# A nanobody against an Oceanicoccus STAS/SEC14 domain protein

The starting design was a 121-residue nanobody (VHH) set against a mostly helical patch of a STAS/SEC14 domain-containing protein from Oceanicoccus. Numbering runs sequentially along each chain, with no antibody scheme.

Target (possibly one domain of the protein): MNMPCVPKWLGKIIHWNFKGEITTEQLIDTFAELYGDARFDDTRGQVRNYREIKGAFTVEDVRKIAAYDRAAAKTNPYMKVAVVTTGHETHSAFAALYDAELYDTNWEISLFTCEEEALAWVG

Starting nanobody: QVQLVESGGGLVQAGGSLRLSCAASGFTFSNSIMAWYRQAPGKEREWVAAIVVDGGKARYADSVKGRFTISRDNAKNTVYLQMNSLKPEDTAVYYCNVFPIRDNRLTDPYWGQGTQVTVSA

Predicted structure:
């Protein structure tokens, strides 16, 4: 499975800039690589930029991504996840679904259209 | 065939409360994501709150957290927005919105007509 994006570390923040046609499996592999990285335990913020991604997610896809993040939240319980999108209503609906799947964790999820605001929010 | 009918808007003084209702029909209510958006004059429409109807889990925009509550009544196929501690900056047309879930996908969204909320100083 090829990684669709190499994350960039900014101190205790991980930044992804996802582009093009990326499958849910590829996204999960990318997050699994992070969760196996020795630096993950010190990570406190993530910026996941989806502004240039192509394709459509299903409800099941979002739930699968959330399940991996729920598992990560057991070992790194405090995380801010900023989701950067173009602002389409579909993105807000998927964010609501994602957030609902993580309701019992201490991960904070917030939606942005501006990457600079997202970076400031995660700290 | 999908219909969303908003009601409950009006004029209220700052600090007051209003409860908006969105009566829904034409889709499986429990298998949907519903939300409130608002649009003030001269501004872009902004998201206010959303609810995953199955399970009733809600999320809120930062500007309304602690003041607004979204909820649903499955028996009436209705979503509510309880707005407390209203401020003049909450003045807007409020829109109900739904994404039905069919075959593991969100379909195209449907919108209500909007209801005016005016908060006077």
């Amino acid at each position: 499975m090829n990684m669709p994006c190499v994350p960039k570390w900014l101190g205790k923040i991980i930044h992804w800039n996802f582009k093009g046609e990326i499958t849910t499996e590829q996204l999960i592999d990318t997050f699994a690589e992070l969760y196996g990285d020795a630096r993950f335990d010190d990570t406190r913020g993530q910026v996941r930029n989806y502004r240039e991604i192509k394709g459509a997610f299903t409800v099941e896809d979002v739930r699968k991504i959330a399940a991996y993040d729920r598992a990560a939240a057991k070992t790194n319980p405090y995380m801010k996840v900023a989701v950067v999108t173009t602002g389409h209503e579909t993105h807000s609906a998927f964010a609501a679904l994602y957030d609902a799947e993580l309701y019992d964790t201490n991960w904070e999820i917030s939606l942005f259209t501006c990457e600079e605001e997202a970076l400031a929010w995660v700290g | 065939q999908v219909q969303l009918v908003e009601s409950g808007g009006g004029l209220v003084q700052a600090g007051g409360s209003l409860r908006l209702s969105c009566a829904a029909s034409g889709f499986t209510f429990s298998n949907s994501i519903m939300a409130w958006y608002r649009q003030a004059p001269g501004k872009e429409r902004e998201w206010v709150a959303a609810i995953v109807v199955d399970g009733g889990k809600a999320r809120y925009a930062d500007s309304v957290k602690g003041r607004f509550t979204i909820s649903r009544d499955n028996a009436k196929n209705t979503v509510y927005l309880q707005m407390n501690s209203l401020k003049p900056e909450d003045t807007a047309v409020y829109y109900c919105n739904v994404f039905p879930i069919r075959d593991n996908r969100l379909t195209d969204p449907y919108w209500g007509q909007g209801t005016q909320v005016t908060v006077s100083a």

The nanobody's CDR1 residue I33 rested on target A93. In CDR2, V52 covered target A96 and A100, K57 reached target A100 and Y103, and R59 formed a salt bridge with target D99. In CDR3, F99 lay across target E89, T90 and A93, while I101, N104, R105 and L106 gathered around target T58, V59, E60 and F94. Framework residues Y37 and W111 met target E89.

All structures and outcomes here came from a computational model, and none was measured. Mutations always refer to the nanobody.

## Variant 1: I101R, N104M, R105L

The calculation strongly disfavored I101R, N104M and R105L, and it gave no reliable placement on the target. I101 had touched target V59, N104 had hydrogen-bonded to target T58, V59 and E60, and R105 had leaned on target T58. Putting charge beside a valine while removing a hydrogen-bonding amide plausibly mismatched both surfaces. The starting sequence remained the working design.

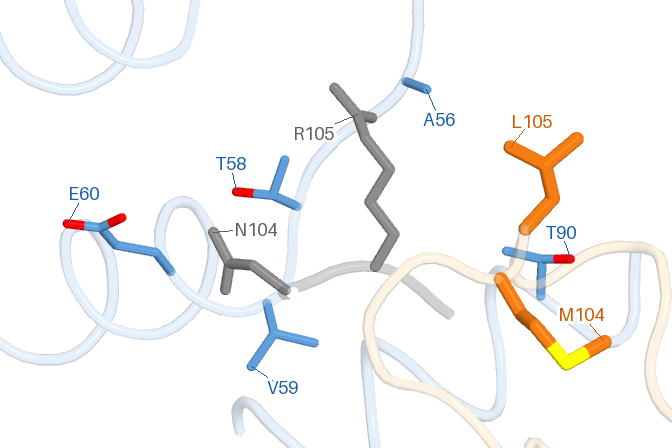
N104M and R105L overlaid on the earlier pose near target T58, V59 and E60, with old side chains gray, new ones orange and target residues blue. In every panel, a dashed line is a polar contact in that particular model; the discussion ignores those that don't recur across predictions.

## Variant 2: I33L, K57N

I33L with K57N was also heavily disfavored and was dropped. No dependable pose emerged to show why. Leucine branches farther from the backbone than isoleucine and may have fitted poorly over target A93, while asparagine may have been too short to replace lysine against target A100 and Y103.

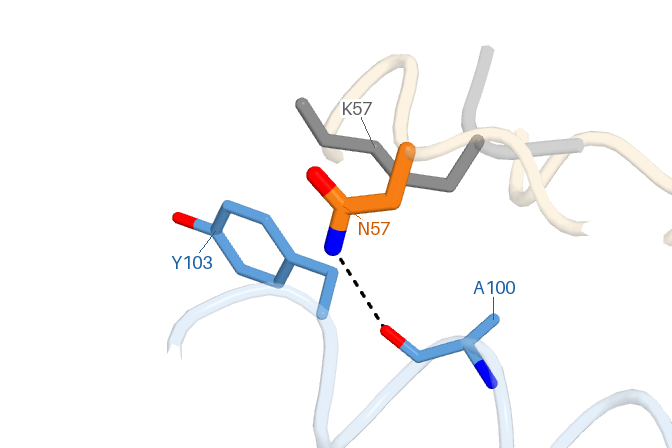
K57N beside target A100 and Y103.

## Variant 3: G55T, K57H, F99H

G55T, K57H and F99H were favored by the calculation, and all three entered the working design. In CDR2, T55 grazed target A100 where glycine had made no steady contact, and H57 kept A100 but not Y103. H99 covered the same target E89, T90 and A93 as phenylalanine, with a more polar ring that may have suited the glutamate and threonine better.

Elsewhere, nanobody I33 gained target L97 and nanobody L106 gained target A93, though N104 lost its bond to the target E60 side chain and R105 left target T58. No single mutation could take the credit.

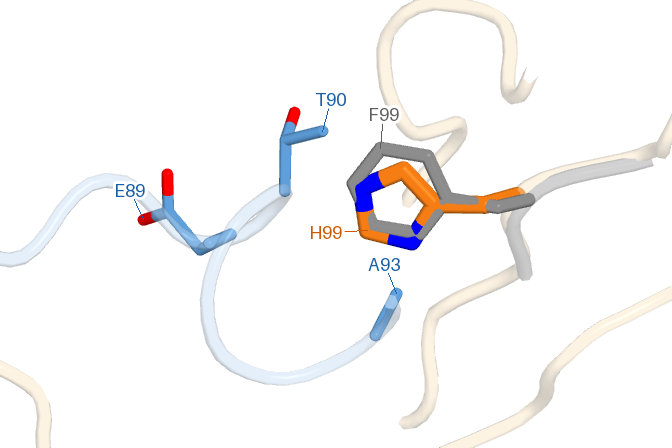
F99H against target E89, T90 and A93.

## Variant 4: I33V, H99Q

The calculation favored I33V plus H99Q, and both were carried forward. V33 held target A93 and L97 with one carbon fewer than isoleucine. Q99 gave up the ring's contacts with target E89 and A93 but hydrogen-bonded to both the backbone and side chain of target T90, while nanobody P109 picked up E89. The flexible amide offered a plausible reason for the gain, although valine may have contributed.

In this working design, nanobody H57 also touched target Y103, R105 again met target T58, and R59 hydrogen-bonded to the backbone of target I109.

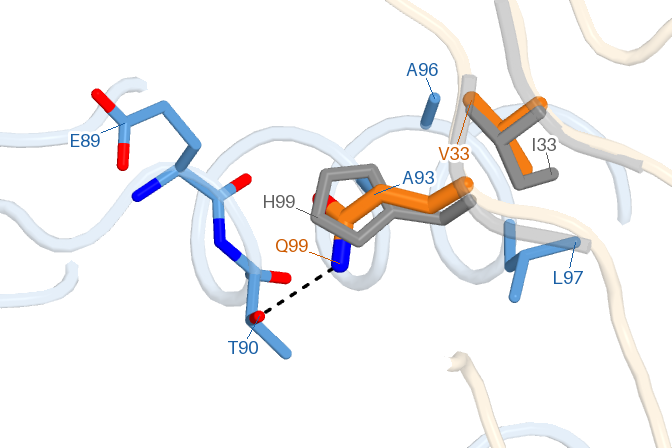
H99Q and I33V near target E89, T90, A93 and L97.

## Variant 5: V33L, H57F, R105V

V33L, H57F and R105V were sharply disfavored, leaving the working design as it was. The model could not place this variant with confidence. Phenylalanine removed histidine's polar atoms near target A100 and Y103, and valine shortened the side chain reaching target T58. Leucine at nanobody position 33 had now appeared in two poorly scoring variants, hinting that the spot over target A93 preferred beta-branching.

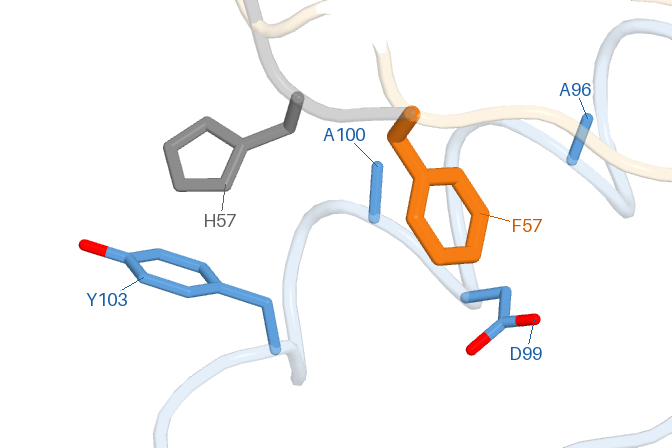
H57F near target A96, D99, A100 and Y103.

## Variant 6: V52M, L106V

Combining V52M and L106V was strongly disfavored, with no trustworthy complex, and neither was kept. V52 had sat on target A96, L97 and A100, and L106 on target A93, F94 and L97. Both replacements were still hydrophobic, so shape was the likelier problem: methionine might have crowded one site, or valine fallen short in the other.

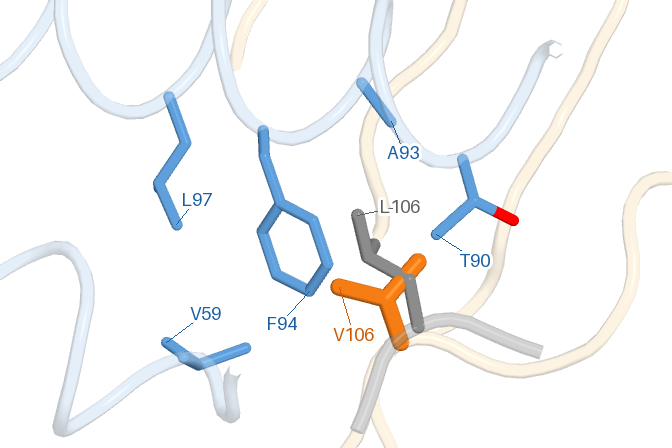
L106V among target V59, A93, F94 and L97.

## Variant 7: R59Q, L106Y

The calculation came down heavily against R59Q with L106Y, and the pair was discarded without a settled pose. Neutral glutamine could not reproduce arginine's salt bridge to target D99. Tyrosine brought a large ring and a hydroxyl to the nonpolar patch around target F94. Either might have been enough.

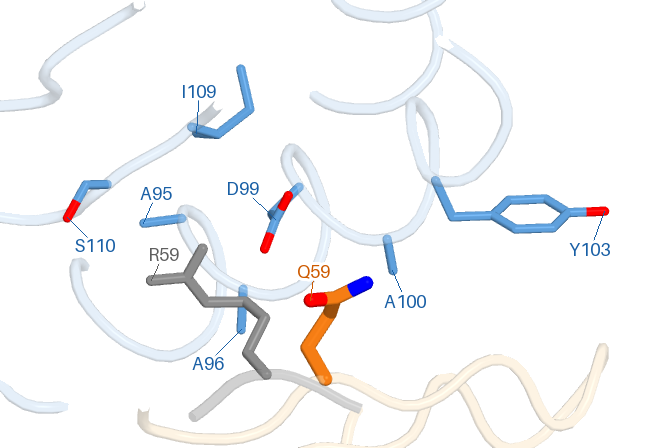
R59Q near target A96, D99 and I109.

## Variant 8: S30G, D54S

S30G and D54S left the calculated outcome essentially unchanged and were not adopted. Neither the CDR1 position nor the CDR2 position had a steady target contact before or after, which probably explained why even removing a charge mattered little.

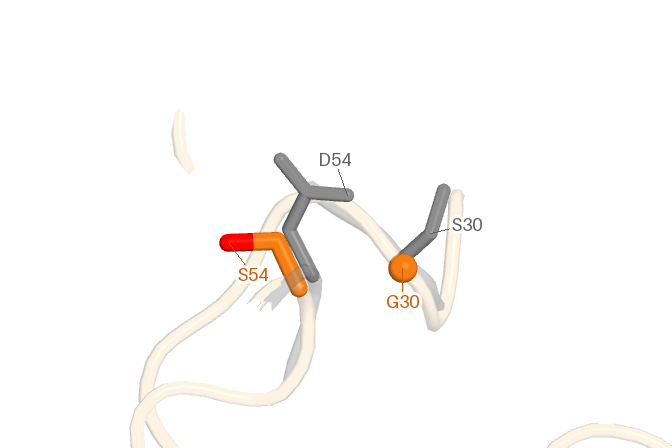
S30G and D54S, with no target residue close enough to draw.

## Variant 9: I101L, N104I, T107V

The CDR3 set I101L, N104I and T107V was disfavored by a wide margin and set aside. Its binding position was unresolved. T107 had made no steady contact, and leucine only reshaped the side chain facing target V59 and L97. N104I was the more obvious suspect, since an isoleucine side chain cannot hydrogen-bond to target T58 or the backbone of E60.

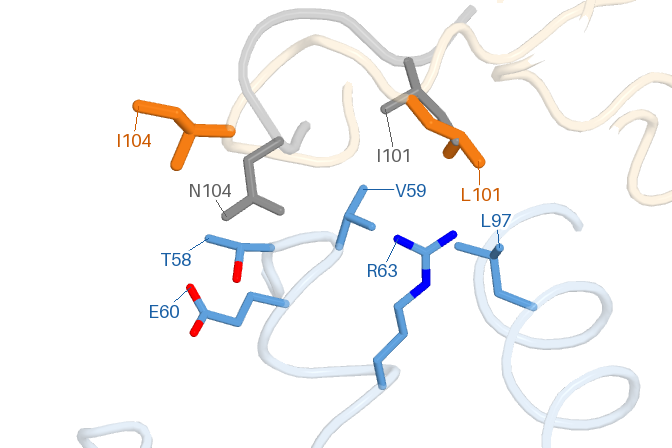
N104I and I101L near target T58, V59, E60 and L97.

## Variant 10: V52W, P109G

V52W paired with P109G was strongly disfavored and went no further. With no credible pose, the cause was uncertain. Tryptophan may have been too bulky where valine lay close to target A96, L97 and A100. Glycine removed the proline ring touching target E89 and could have loosened CDR3.

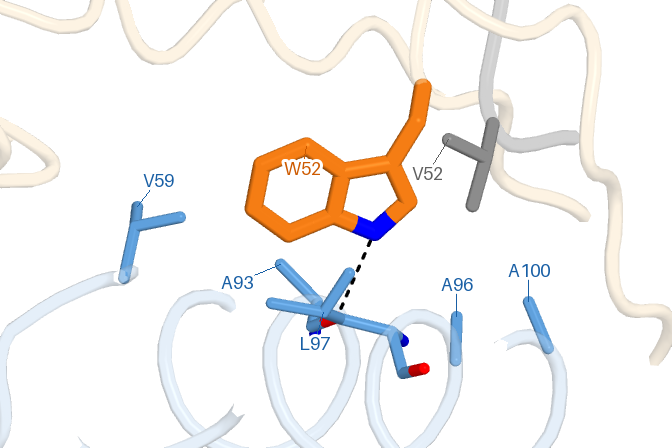
V52W facing target A96, L97 and A100.

## Variant 11: R59K, N104A, R105N

The calculation markedly disfavored R59K, N104A and R105N, so the working design stood. Again the model found no convincing arrangement. Lysine kept the charge facing target D99 but lacked the broad guanidinium group that can serve several partners at once. Alanine removed N104's amide, and asparagine shortened R105, both beside target T58, so this was no clean test of lysine.

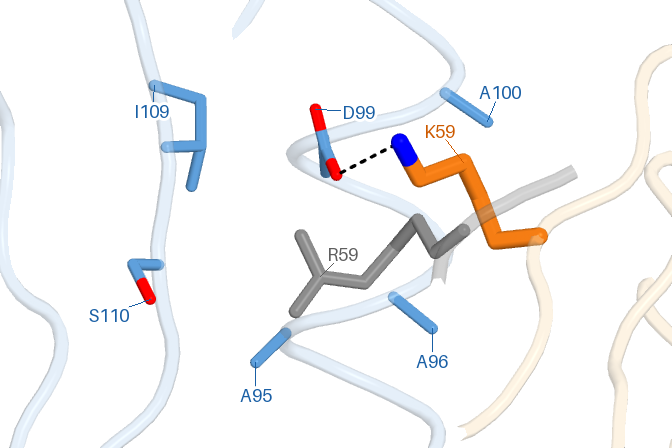
R59K near target D99, I109 and S110.

## Variant 12: V33I, L106W

V33I with L106W was heavily disfavored and was not retained. The variant could not be placed reliably. Isoleucine at nanobody position 33 had already sat comfortably on target A93 and L97, so suspicion fell on tryptophan, which probably overfilled leucine's space beside target A93, F94 and L97.

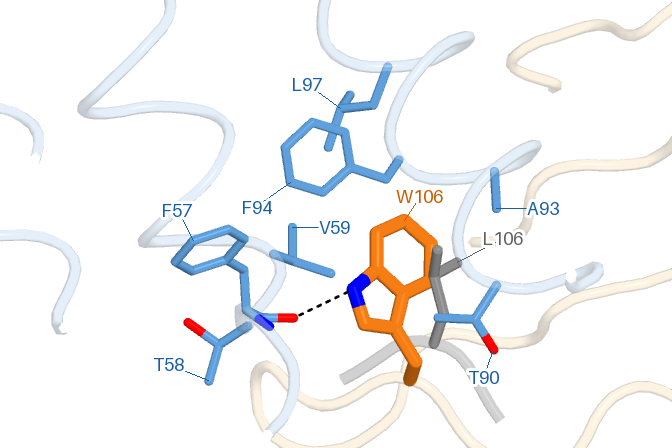
L106W among target V59, T90, A93, F94 and L97.

## Variant 13: A50L, V52D, N104Q

The CDR2 mutations A50L and V52D, together with N104Q, were plainly disfavored and left behind. Here the nanobody shifted its pose. L50 lay on target A93 and L97, where alanine had only brushed target A96. D52 abandoned valine's hydrophobic patch and formed a salt bridge with target R63, but sat near the like charge of target E101. Q104 lost asparagine's hydrogen bonds and merely skimmed target T58.

Nanobody V33 moved from target A93 to V59, and framework W47 gained target S92 and A93, while H57 lost target A100 and R59 lost target A95. The new contacts apparently did not repay the losses.

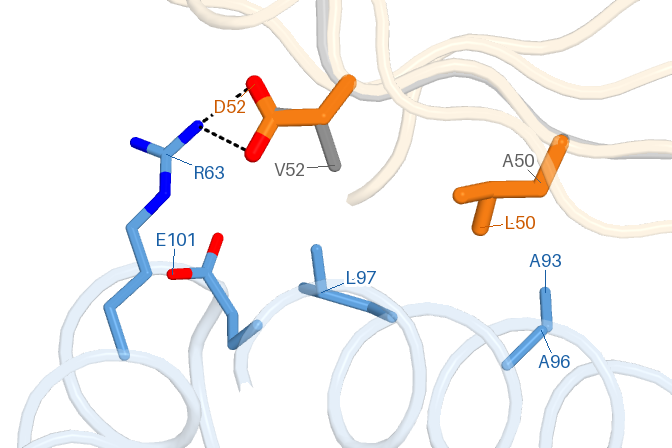
V52D and A50L near target R63, A93, L97 and E101, with the old binder overlaid on the new pose.

## Variant 14: H57R, L106Y

H57R and L106Y were strongly disfavored by the calculation, and neither was taken up. No clear pose was predicted. Arginine put a long, charged chain by target A100 and Y103, though lysine had been accommodated there at the start. That made tyrosine, again in leucine's site by target F94, the likelier cause.

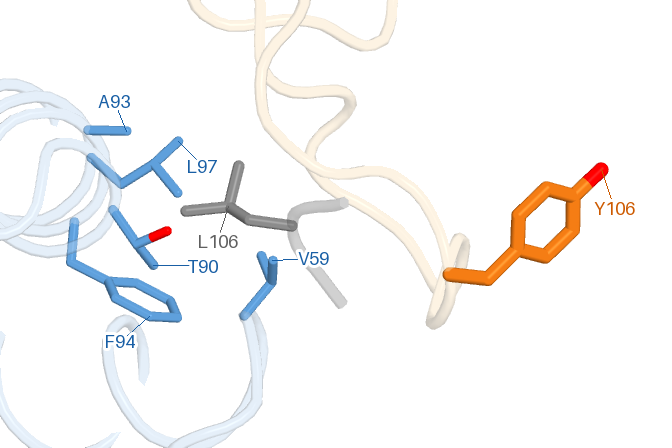
L106Y overlaid on the earlier pose near target A93, F94 and L97.

## Variant 15: T55I, Q99P, L106H

Together, T55I, Q99P and L106H were steeply disfavored, yielded no secure pose and were dropped. T55 had only grazed target A100, so the other mutations looked more consequential. Proline could not make glutamine's hydrogen bonds to target T90 and might have bent the base of CDR3. Histidine placed a polar ring against target F94 and L97.

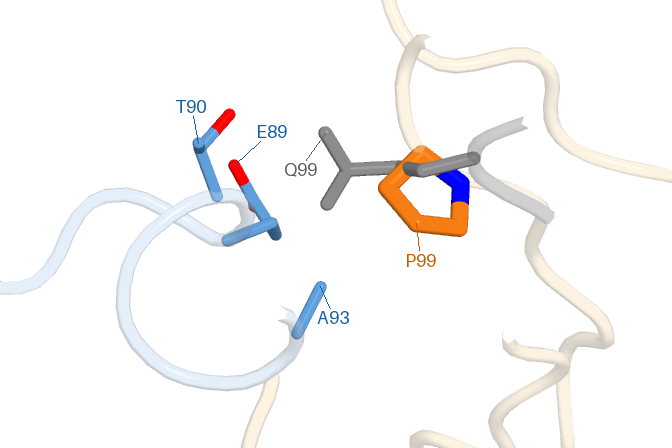
Q99P overlaid on the earlier pose beside target E89, T90 and A93.

## Variant 16: R105K, L106P, P109A

The calculation strongly disfavored R105K, L106P and P109A, and the working design stayed put. The complex was too uncertain to read. Lysine was a mild change beside target T58, but moving the loop's proline could have reshaped CDR3, while also removing leucine from target F94 and trimming the contact with target E89.

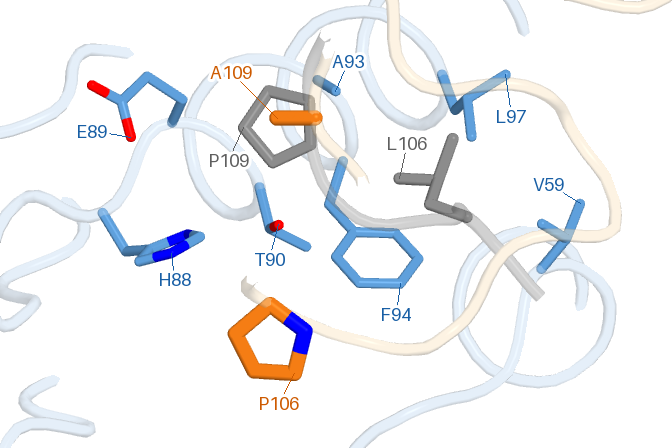
L106P and P109A overlaid on the earlier pose near target E89, A93, F94 and L97.

## Variant 17: Q99F, N104G, D108P

Q99F, N104G and D108P were disfavored by a large margin and were not kept, although a pose was still predicted. F99 regained its original contacts with target E89, T90 and A93 at the cost of the T90 hydrogen bonds. G104 kept only the backbone bond to target V59, and position 108 had no steady contact either way. Nanobody Y37 gained a hydrogen bond to target S92, while R59 lost its bond to target I109. The net loss of hydrogen bonds probably mattered most.

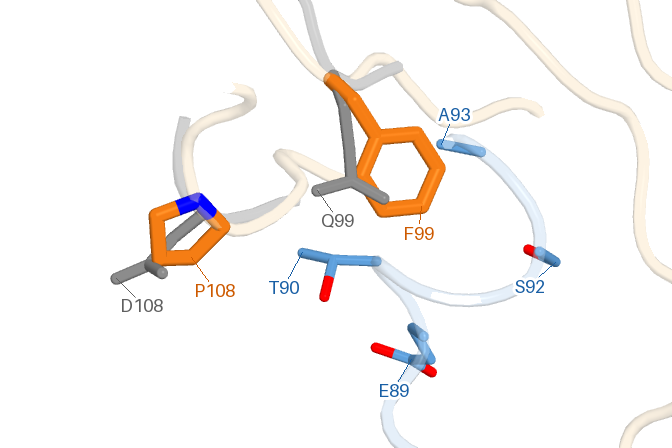
Q99F and D108P near target E89, T90, S92 and A93.

## The resulting design

Variant 4 was the best overall, carrying I33V, G55T, K57H and F99Q. The calculation favored it far above the start and modelled its interface confidently.

Final nanobody: QVQLVESGGGLVQAGGSLRLSCAASGFTFSNSVMAWYRQAPGKEREWVAAIVVDTGHARYADSVKGRFTISRDNAKNTVYLQMNSLKPEDTAVYYCNVQPIRDNRLTDPYWGQGTQVTVSA

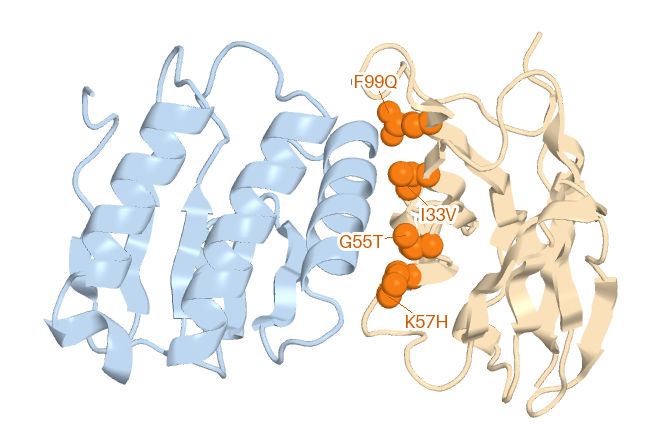
The final complex, with the target pale blue, the nanobody pale orange and side chains that differ from the start as orange spheres.

## What this target wanted from a binder

The predictions favored modest aliphatic side chains over the target's A93, F94, A96, L97 and A100 surface and nearby V59. The nanobody supplied these with V33, V52, I101 and L106.

Around that core, they favored well-placed polar groups: nanobody Q99 bonding to target T90, N104 to the target's T58–E60 stretch, and R59 to target D99 and the I109 backbone. Nanobody H57 covered target A100 and Y103, R105 met target T58, and Y37, P109 and W111 flanked target E89. Nanobody positions 30 and 54 appeared tolerant.

The predictions argued against leucine at nanobody position 33, bulk or charge at 52, and replacing R59, N104 or L106. Since every variant combined mutations, these were patterns across variants, with no single substitution tested alone.